A lysine in a loop just beyond the end of a helix marks this site on the target, a carboxymuconolactone decarboxylase-like domain-containing protein from Burkholderiales. The binder is an antibody Fv. All structures and effects on binding are computed estimates, and none has been measured.

Target sequence: MTQKPDDFTEIGDKTRRTIIGDEYVDPMLASLSPFDREWQKYLNNELWGRTWARGVLSHQQLSLINLGMLAGLGRMEEFELHFRIALKRTKVPLAQLREVLMHLSFYCGVPVGRDCFAIARRILKEENIDLTELEGTP

Starting Fv: VH: QVQLVQSGAEVKKPGASVKVSCKASGYTFPHYEMHWVRQAPGQGLEWMGYIMGDSGTTEYNQKFKDRVTMTRDTSTSTVYMELSSLRSEDTAVYYCARPVIVGDGFEYWGQGTLVTVSS VL: DVVMTQSPLSLPVTLGQPASISCRSSQSLLGSYGNTDLHWFQQRPGQSPRRLIYKVSNRASGVPDRFSGSGSGTDFTLKISRVEAEDVGVYYCSQELVRTVTFGGGTKVEIK

This is the structural model for those sequences.
């Protein structure tokens, strides 16, 4: 049995599973081919083990940053993924999710904001999220 | 070894407040959320809410929203749950509980803290 | 809120015989990526709860293979293939579909 790489392999795997969930990670790992297996090892170590696990920013702050960046880049499939992550796993408060979408509407453009709100509204309905706490807030 | 050690039993009068602590060890405290679950005598488990270790943000069961406050102190790896305006039906054992991975349920539980509310 | 209903509330069993506990949710627990975050906890007399089964059918560490979970959608079952004396206690299902948690009312397993 070869020695595992230093702590980043294990830390990366744990961080990835914490942030995106086993139900995403397990099928992805089972489908790896020799073509993309090494790239996934790099992602595991560098993105999940070294970047997400740094601890200087909270996972919630990283989620908010990703939502803004992905919206600005027009990466709507990844925006949807990260909105679901923020809702279930990093557990960004609903008011903050609304706030980041409001903010990005004016730095990325109203059409981008409309698309992001449409995605968010669909997800919140699909997941039966109680929006009562938002009533009467700014 | 992950351990969650809670503060000792409390006896309170109606209308008072109680603050239960849960001291965590054996893991990187800010990386994990902490939940509170209570159990009235002879009754089932009731989820009260959670606090995120790194951000300190919270979400509460609507039943308790107006009376519960959860806080944490990252320097001591301790989570607190404060319940105000106590009533006799708040008599319960209060547990802190933590997942390993969100969506996999609570792997670790504190020993429980009995809070008795009596006139 | 997602309501979790367990049956039976009390389950007297004979040592060595099977036991089966039902848990029903008020809405489907199937998540957006095919996940079903339905869990079972065991609480022995005088002890804190412990995780028994997670995500329908995965046994937690240290849980004997006589415990198994199954189900989908809104209907879930915990089975004990051969009840032992240490299995006495109350069993709870729980859901955590998105960010809040609800528990079933519990099923008390006792030896008759």
């Amino acid at each position: 049995m070869t020695q595992k790489p230093d702590d980043f392999t294990e830390i990366g795997d744990k961080t990835r599973r914490t942030i995106i969930g086993d139900e995403y990670v397990d099928p992805m790992l089972a489908s790896l081919s020799p073509f993309d297996r090494e790239w996934q090892k790099y992602l595991n170590n560098e993105l999940w083990g070294r970047t997400w696990a740094r601890g200087v920013l909270s996972h919630q702050q990283l989620s908010l940053i990703n939502l803004g960046m992905l919206a600005g880049l027009g990466r709507m499939e990844e925006f949807e993924l990260h909105f679901r992550i923020a809702l279930k796993r990093t557990k960004v408060p609903l008011a903050q999710l609304r706030e980041v979408l409001m903010h990005l509407s004016f730095y990325c453009g109203v059409p981008v904001g409309r698309d992001c709100f449409a995605i968010a509204r669909r997800i919140l309905k699909e997941e039966n999220i109680d929006l009562t706490e938002l009533e009467g807030t700014p | 070894q992950v351990q969650l050690v809670q503060s000792g039993a409390e006896v309170k009068k109606p209308g008072a407040s109680v603050k239960v602590s849960c001291k965590a060890s054996g893991y990187t405290f800010p990386h994990y959320e902490m939940h509170w679950v209570r159990q009235a005598p002879g009754q089932g488990l009731e989820w009260m809410g959670y606090i995120m270790g790194d951000s300190g943000t919270t979400e509460y069961n609507q039943k308790f929203k107006d009376r519960v406050t959860m806080t944490r102190d990252t320097s001591t790896s301790t989570v607190y749950m404060e319940l105000s305006s106590l009533r006799s039906e708040d008599t319960a054992v209060y547990y802190c509980a933590r997942p390993v991975i969100v969506g996999d349920g609570f792997e670790y539980w504190g020993q429980g803290t009995l809070v008795t509310v009596s006139s | 809120d997602v309501v979790m209903t367990q049956s039976p509330l009390s389950l007297p069993v004979t040592l060595g015989q099977p036991a089966s506990i039902s848990c029903r949710s008020s809405q489907s627990l199937l998540g957006s990526y095919g996940n079903t975050d339905l869990h079972w906890f065991q609480q022995r007399p005088g002890q804190s709860p412990r995780r028994l089964i997670y995500k329908v059918s995965n046994r937690a560490s240290g849980v004997p293979d006589r415990f198994s979970g199954s189900g989908s959608g809104t209907d879930f079952t915990l089975k004990i293939s051969r009840v032992e004396a240490e299995d006495v206690g109350v069993y709870y299902c729980s859901q955590e579909l998105v960010r809040t948690v609800t528990f079933g009312g519990g099923t008390k397993v006792e030896i008759k």

Numbering is sequential along each chain. Binder residues carry VH or VL, and unprefixed residues belong to the target. Initially the loop lysine, Lys91, pairs with VH Glu33 and lies against VH Tyr50, VH Met52 and VL Arg99, while nearby Lys88 pairs with VL Asp37. Each round is compared with the parent sequence, the best design up to that point.

Round 1 makes the changes VH Y50F and VL G34R, with no appreciable consequence predicted for complex formation. VH Phe50 rests on Lys91 as the tyrosine does, suggesting that the hydroxyl is dispensable. Neither glycine nor arginine at VL 34 finds a steady partner. The parent sequence is kept.

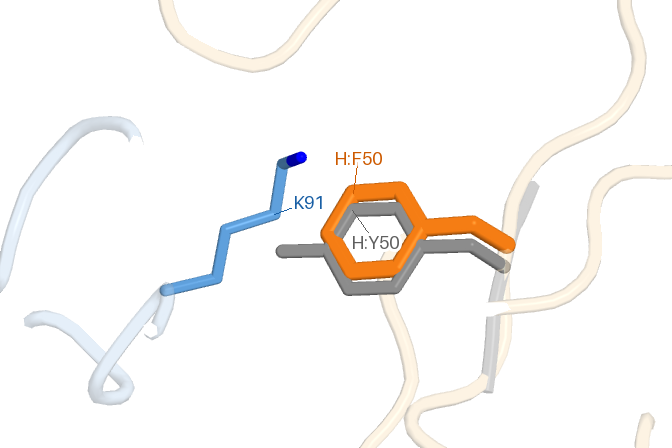
VH Y50F beside Lys91, with the old side chain gray, the new one orange and the target blue. These views use one predicted model apiece and draw its polar contacts as dashes; some don't hold up in repeat predictions, and the text doesn't count them.

With VH H31M and VL G31R/G34R installed in round 2, the Fv is predicted to be a superior binder. VH Met31 lies against Thr15, whereas the histidine only grazes Ala53. Both arginines replace glycines without steady contacts and form salt bridges with Glu127, and VL Arg31 also hydrogen-bonds to the Glu126 backbone. VL Tyr33 takes over hydrogen bonds to Arg84 and Glu127 from VL Ser32. Positive charge plausibly suits this acidic patch, although no single change can be credited. All three are carried forward.

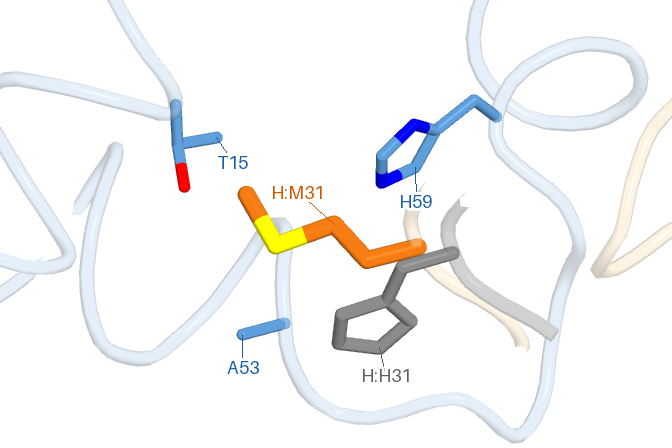
VH H31M with Thr15, Ala53 and His59.

In round 3, modelled binding after VL R31N/Y33R/R99A is greatly reduced. The variant cannot be placed reliably, so only the parent's contacts offer clues. The replaced side chains include those bonding to Glu126, Glu127 and Arg84, and alanine cannot reproduce the hydrogen bonds from VL Arg99 to the backbone of Leu87 and Val92.

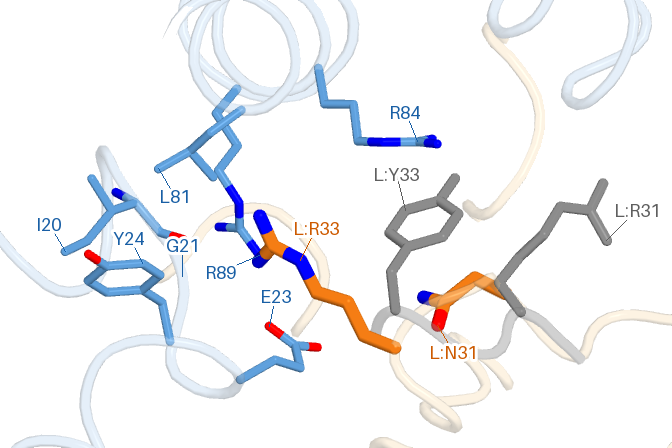
VL R31N/Y33R laid onto the parent's pose, near Glu23, Tyr24, Arg84 and Arg89.

With VH Y50H and VL R99K in round 4, predicted affinity falls steeply, and no dependable complex emerges. Both original residues lie against Lys91. Histidine offers a smaller, more polar ring, and lysine keeps the charge of arginine but lacks its branched array of hydrogen-bond donors. Either could be responsible.

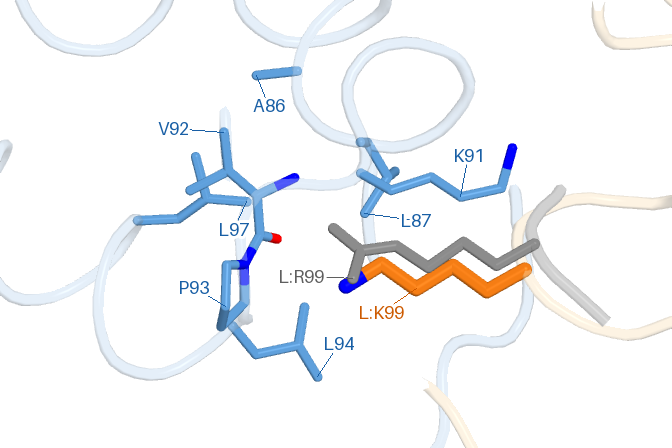
VL R99K superimposed on the parent's pose, with Leu87, Lys91 and Val92.

Round 5 tries VH E33F and VL Y33F/V98T; binding drops sharply, according to the model. The new geometry is uncertain, but phenylalanine can supply neither the VH Glu33 salt bridge to Lys91 nor the VL Tyr33 hydrogen bonds. Threonine also brings a hydroxyl to where VL Val98 meets the nonpolar Leu87 and Ile129.

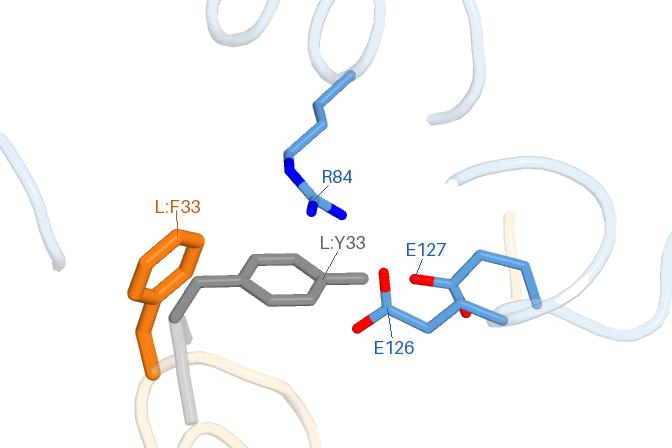
VL Y33F laid onto the parent's pose, with Arg84, Glu126 and Glu127.

Round 6 combines VH Y50A/V102K with VL R99K, and the predicted consequence for complex formation is a large loss, with no reliable placement. Alanine removes the ring against Lys91, and the VL Arg99 guanidinium is again missing. VH Val102 lies against Arg89, where a lysine might be repelled.

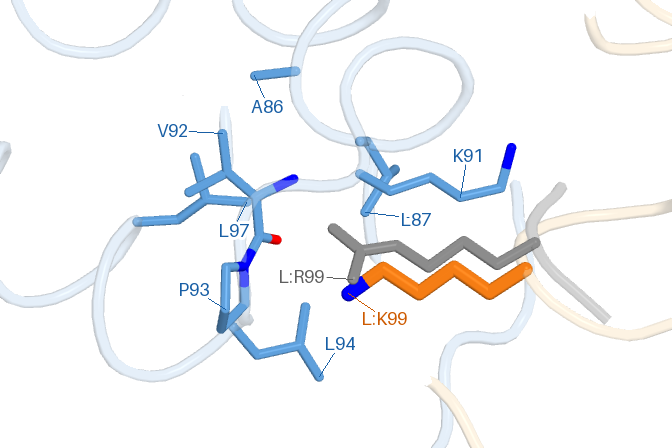
VL R99K in the parent's pose, beside Leu87 and the loop from Lys91 to Pro93.

With VH T57V and VL R34K/R99I installed in round 7, the Fv is expected to be a far inferior binder, and its orientation is unresolved. Valine lacks the hydroxyl that VH Thr57 offers Gln60, and lysine at VL 34 may pair differently with Glu127. Isoleucine at VL 99 could still touch Leu87, but its side chain cannot bond to the target backbone.

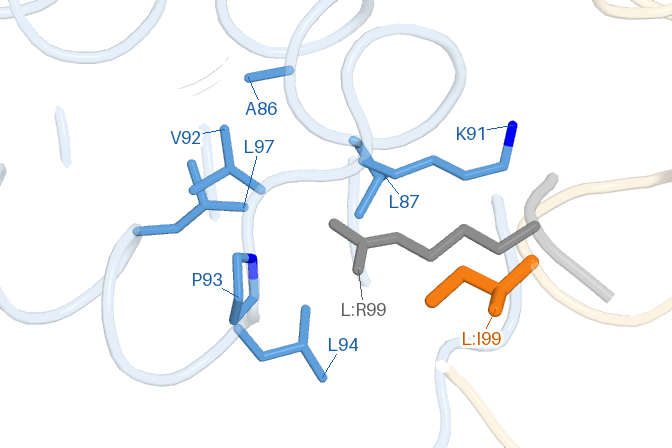
VL R99I overlaid on the parent's pose, with Leu87, Lys91 and Val92.

In round 8, predicted binding after VH Y50F/V100R is improved. VH Val100 only brushes Thr18, whereas the arginine forms a salt bridge with Asp22. VH Phe50 keeps the contact with Lys91. Given the neutral result of round 1, the new charge pair is the likelier cause, though it is not tested alone. Both changes enter the parent sequence.

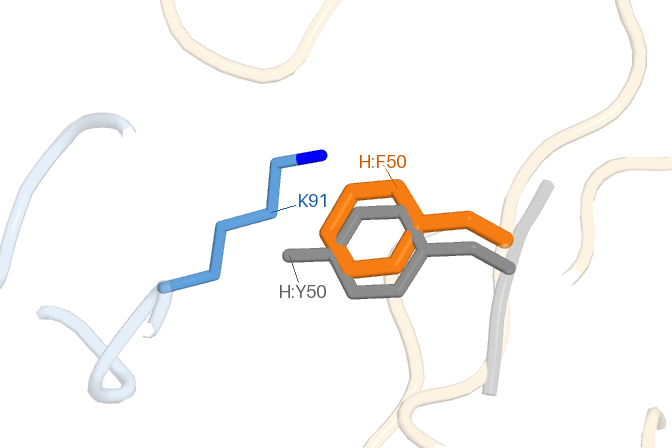
VH Y50F next to Lys91.

With VH F50L/R100W in round 9, computed affinity falls. Tryptophan leans on Lys14 and gives up the Asp22 salt bridge. Leucine still reaches Lys91, but VH Val102 loses touch with Lys88. Bulk may be a poor substitute for the charge pair, and losing the ring at VH 50 may add to the cost.

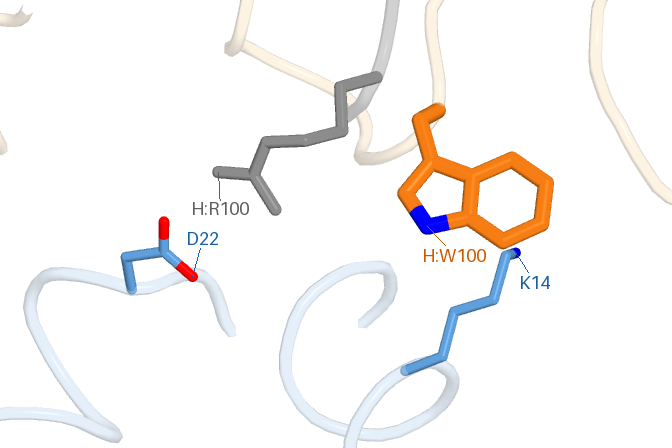
VH R100W with Lys14 and Asp22.

Round 10 tries VH V102N and VL R31Y/R99K; modelled binding drops greatly. VL Lys99 merely skims Leu87 and Val92, without arginine's bonds to their backbone, which supports the earlier suspicion that charge alone is insufficient here. VL Tyr31 touches Lys88 and Glu127 but forms no salt bridge. VH Asn102 keeps the backbone hydrogen bond to Arg89 while losing valine's packing. New contacts elsewhere, including a salt bridge from VH Asp104 to Arg89, apparently do not compensate.

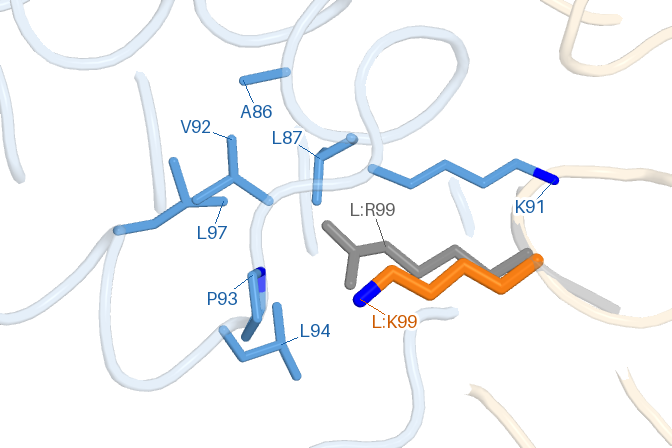
VL R99K with Leu87, Val92, Pro93 and Leu94.

Round 11 pairs VH S55L with VL Y33L, and the predicted effect on complex formation is a loss. VH Leu55 lies against Ser58 and Gln60 in place of serine's hydrogen bond to Gln60. VL Leu33 meets Glu23 and Tyr24, leaving tyrosine's partners Arg84, Glu126 and Glu127. Both changes trade a hydrogen bond for nonpolar contact, probably a poor exchange on so polar a surface.

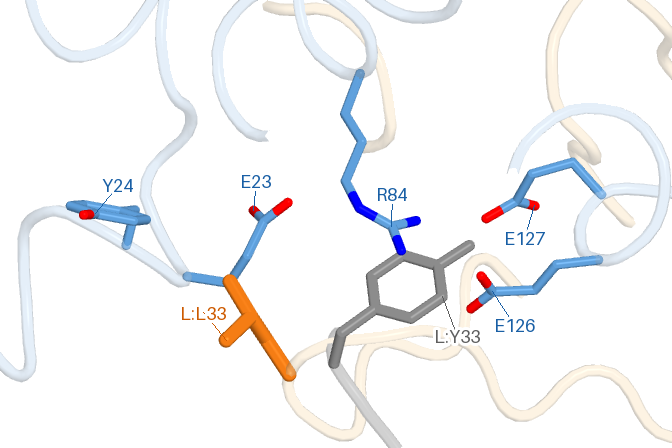
VL Y33L with Glu23, Tyr24, Arg84, Glu126 and Glu127.

With VH S55R/R100N installed in round 12, the Fv is predicted to be a much weaker binder, with no trustworthy bound geometry. Asparagine cannot maintain the salt bridge to Asp22, and arginine may be too large for the place where serine bonds to Gln60.

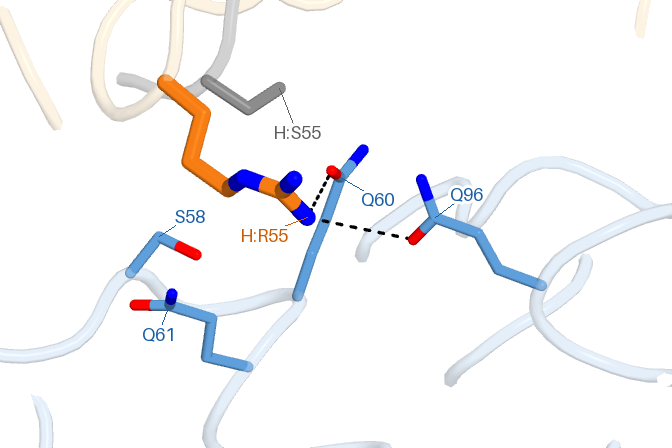
VH S55R laid onto the parent's pose, with Ser58, Gln60, Gln61 and Gln96.

In round 13, computed binding after VL D37T/K55I is sharply reduced. The parent pairs VL Asp37 with Lys88 and VL Lys55 with Glu23. Threonine hardly reaches Lys88, and isoleucine has no lasting contact. Losing these salt bridges seems to outweigh any relief from removing an acid close to Glu23.

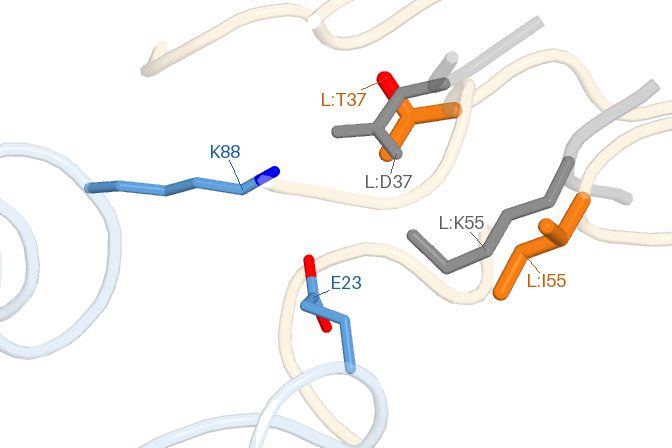
VL D37T/K55I with Glu23 and Lys88.

With VH G53V and VL D37E in round 14, predicted affinity rises. VL Glu37, like the aspartate, pairs with Lys88 and sits near Glu23, and VH 53 makes no steady contact before or after. Elsewhere, VH Val102 gains packing with Lys91 and VL Tyr33 with Glu127, while VL Arg31 loses its bond to Glu126 and VL Val98 its packing with Lys88. These shifts do not clearly explain the gain. Both changes are carried forward.

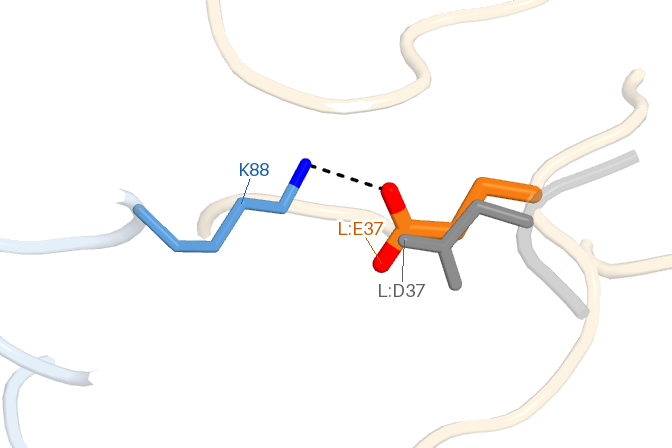
VL D37E beside Lys88.

Round 15 tries VH M52F/V102L; binding drops steeply in the model. VH Phe52 adds Gln60 to methionine's contacts with Thr90 and Lys91, but VH Leu102 keeps only Arg89, losing Lys88 and Lys91. The salt bridge from VH Glu33 to Lys91 also disappears, suggesting that the larger side chains disturb the fit around this lysine.

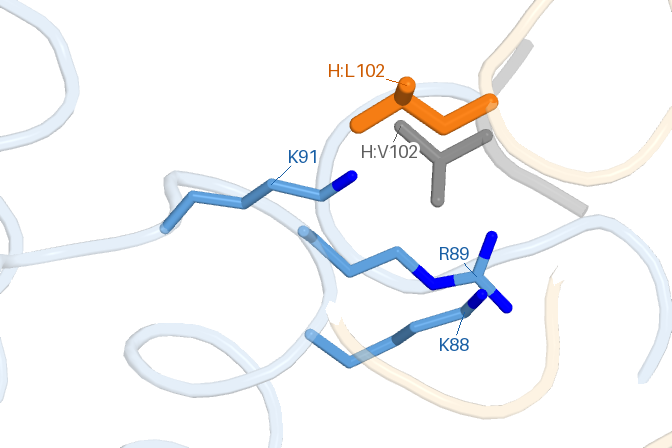
VH V102L with Lys88, Arg89 and Lys91.

Round 16 introduces VL Y33M/E37Q, and the expected consequence for complex formation is a loss. Methionine only brushes Tyr24, abandoning Arg84 and Glu127. Glutamine has nearly the shape of glutamate but no charge, and it no longer holds Lys88. Either missing interaction could account for the decline.

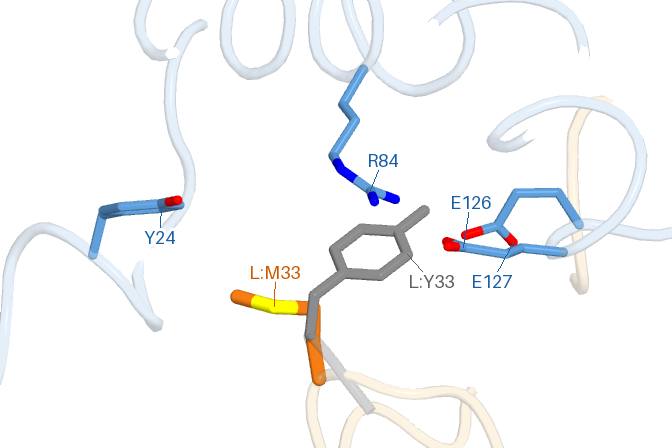
VL Y33M with Tyr24, Arg84, Glu126 and Glu127.

The best design is that of round 14, carrying VH H31M/Y50F/G53V/V100R and VL G31R/G34R/D37E. Its interface is modelled with confidence, and it is predicted to bind far better than the starting Fv.

Final Fv: VH: QVQLVQSGAEVKKPGASVKVSCKASGYTFPMYEMHWVRQAPGQGLEWMGFIMVDSGTTEYNQKFKDRVTMTRDTSTSTVYMELSSLRSEDTAVYYCARPRIVGDGFEYWGQGTLVTVSS VL: DVVMTQSPLSLPVTLGQPASISCRSSQSLLRSYRNTELHWFQQRPGQSPRRLIYKVSNRASGVPDRFSGSGSGTDFTLKISRVEAEDVGVYYCSQELVRTVTFGGGTKVEIK

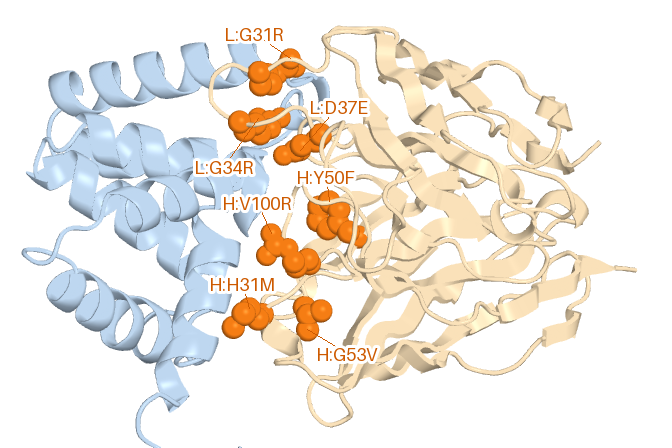
The final complex, with the target pale blue, the binder pale orange and side chains that differ from the start as orange spheres.

The predictions favor a close fit around the target segment from Leu87 to Val92. Lys91 is served by an acid at VH 33, a phenyl ring at VH 50, methionine at VH 52 and a compact valine at VH 102. Lys88 takes an acid at VL 37, and the neighboring backbone takes arginine at VL 99. Around this core, the favored designs meet target acids with bases: VH Arg100 at Asp22, VL Lys55 at Glu23, and VL Arg31 and VL Arg34 at Glu127. They also keep small hydroxyl residues at VH 55 and VH 57 for Gln60, tyrosine at VL 33 for Arg84 and Glu127, and nonpolar contacts from VH Met31 and VL Val98.

The predictions disfavor replacing VL Arg99, even with lysine, neutralizing salt bridges, trading hydrogen bonds for hydrophobic contact, and adding bulk beside Lys91. Because every round combines changes, each preference at a single position remains an inference.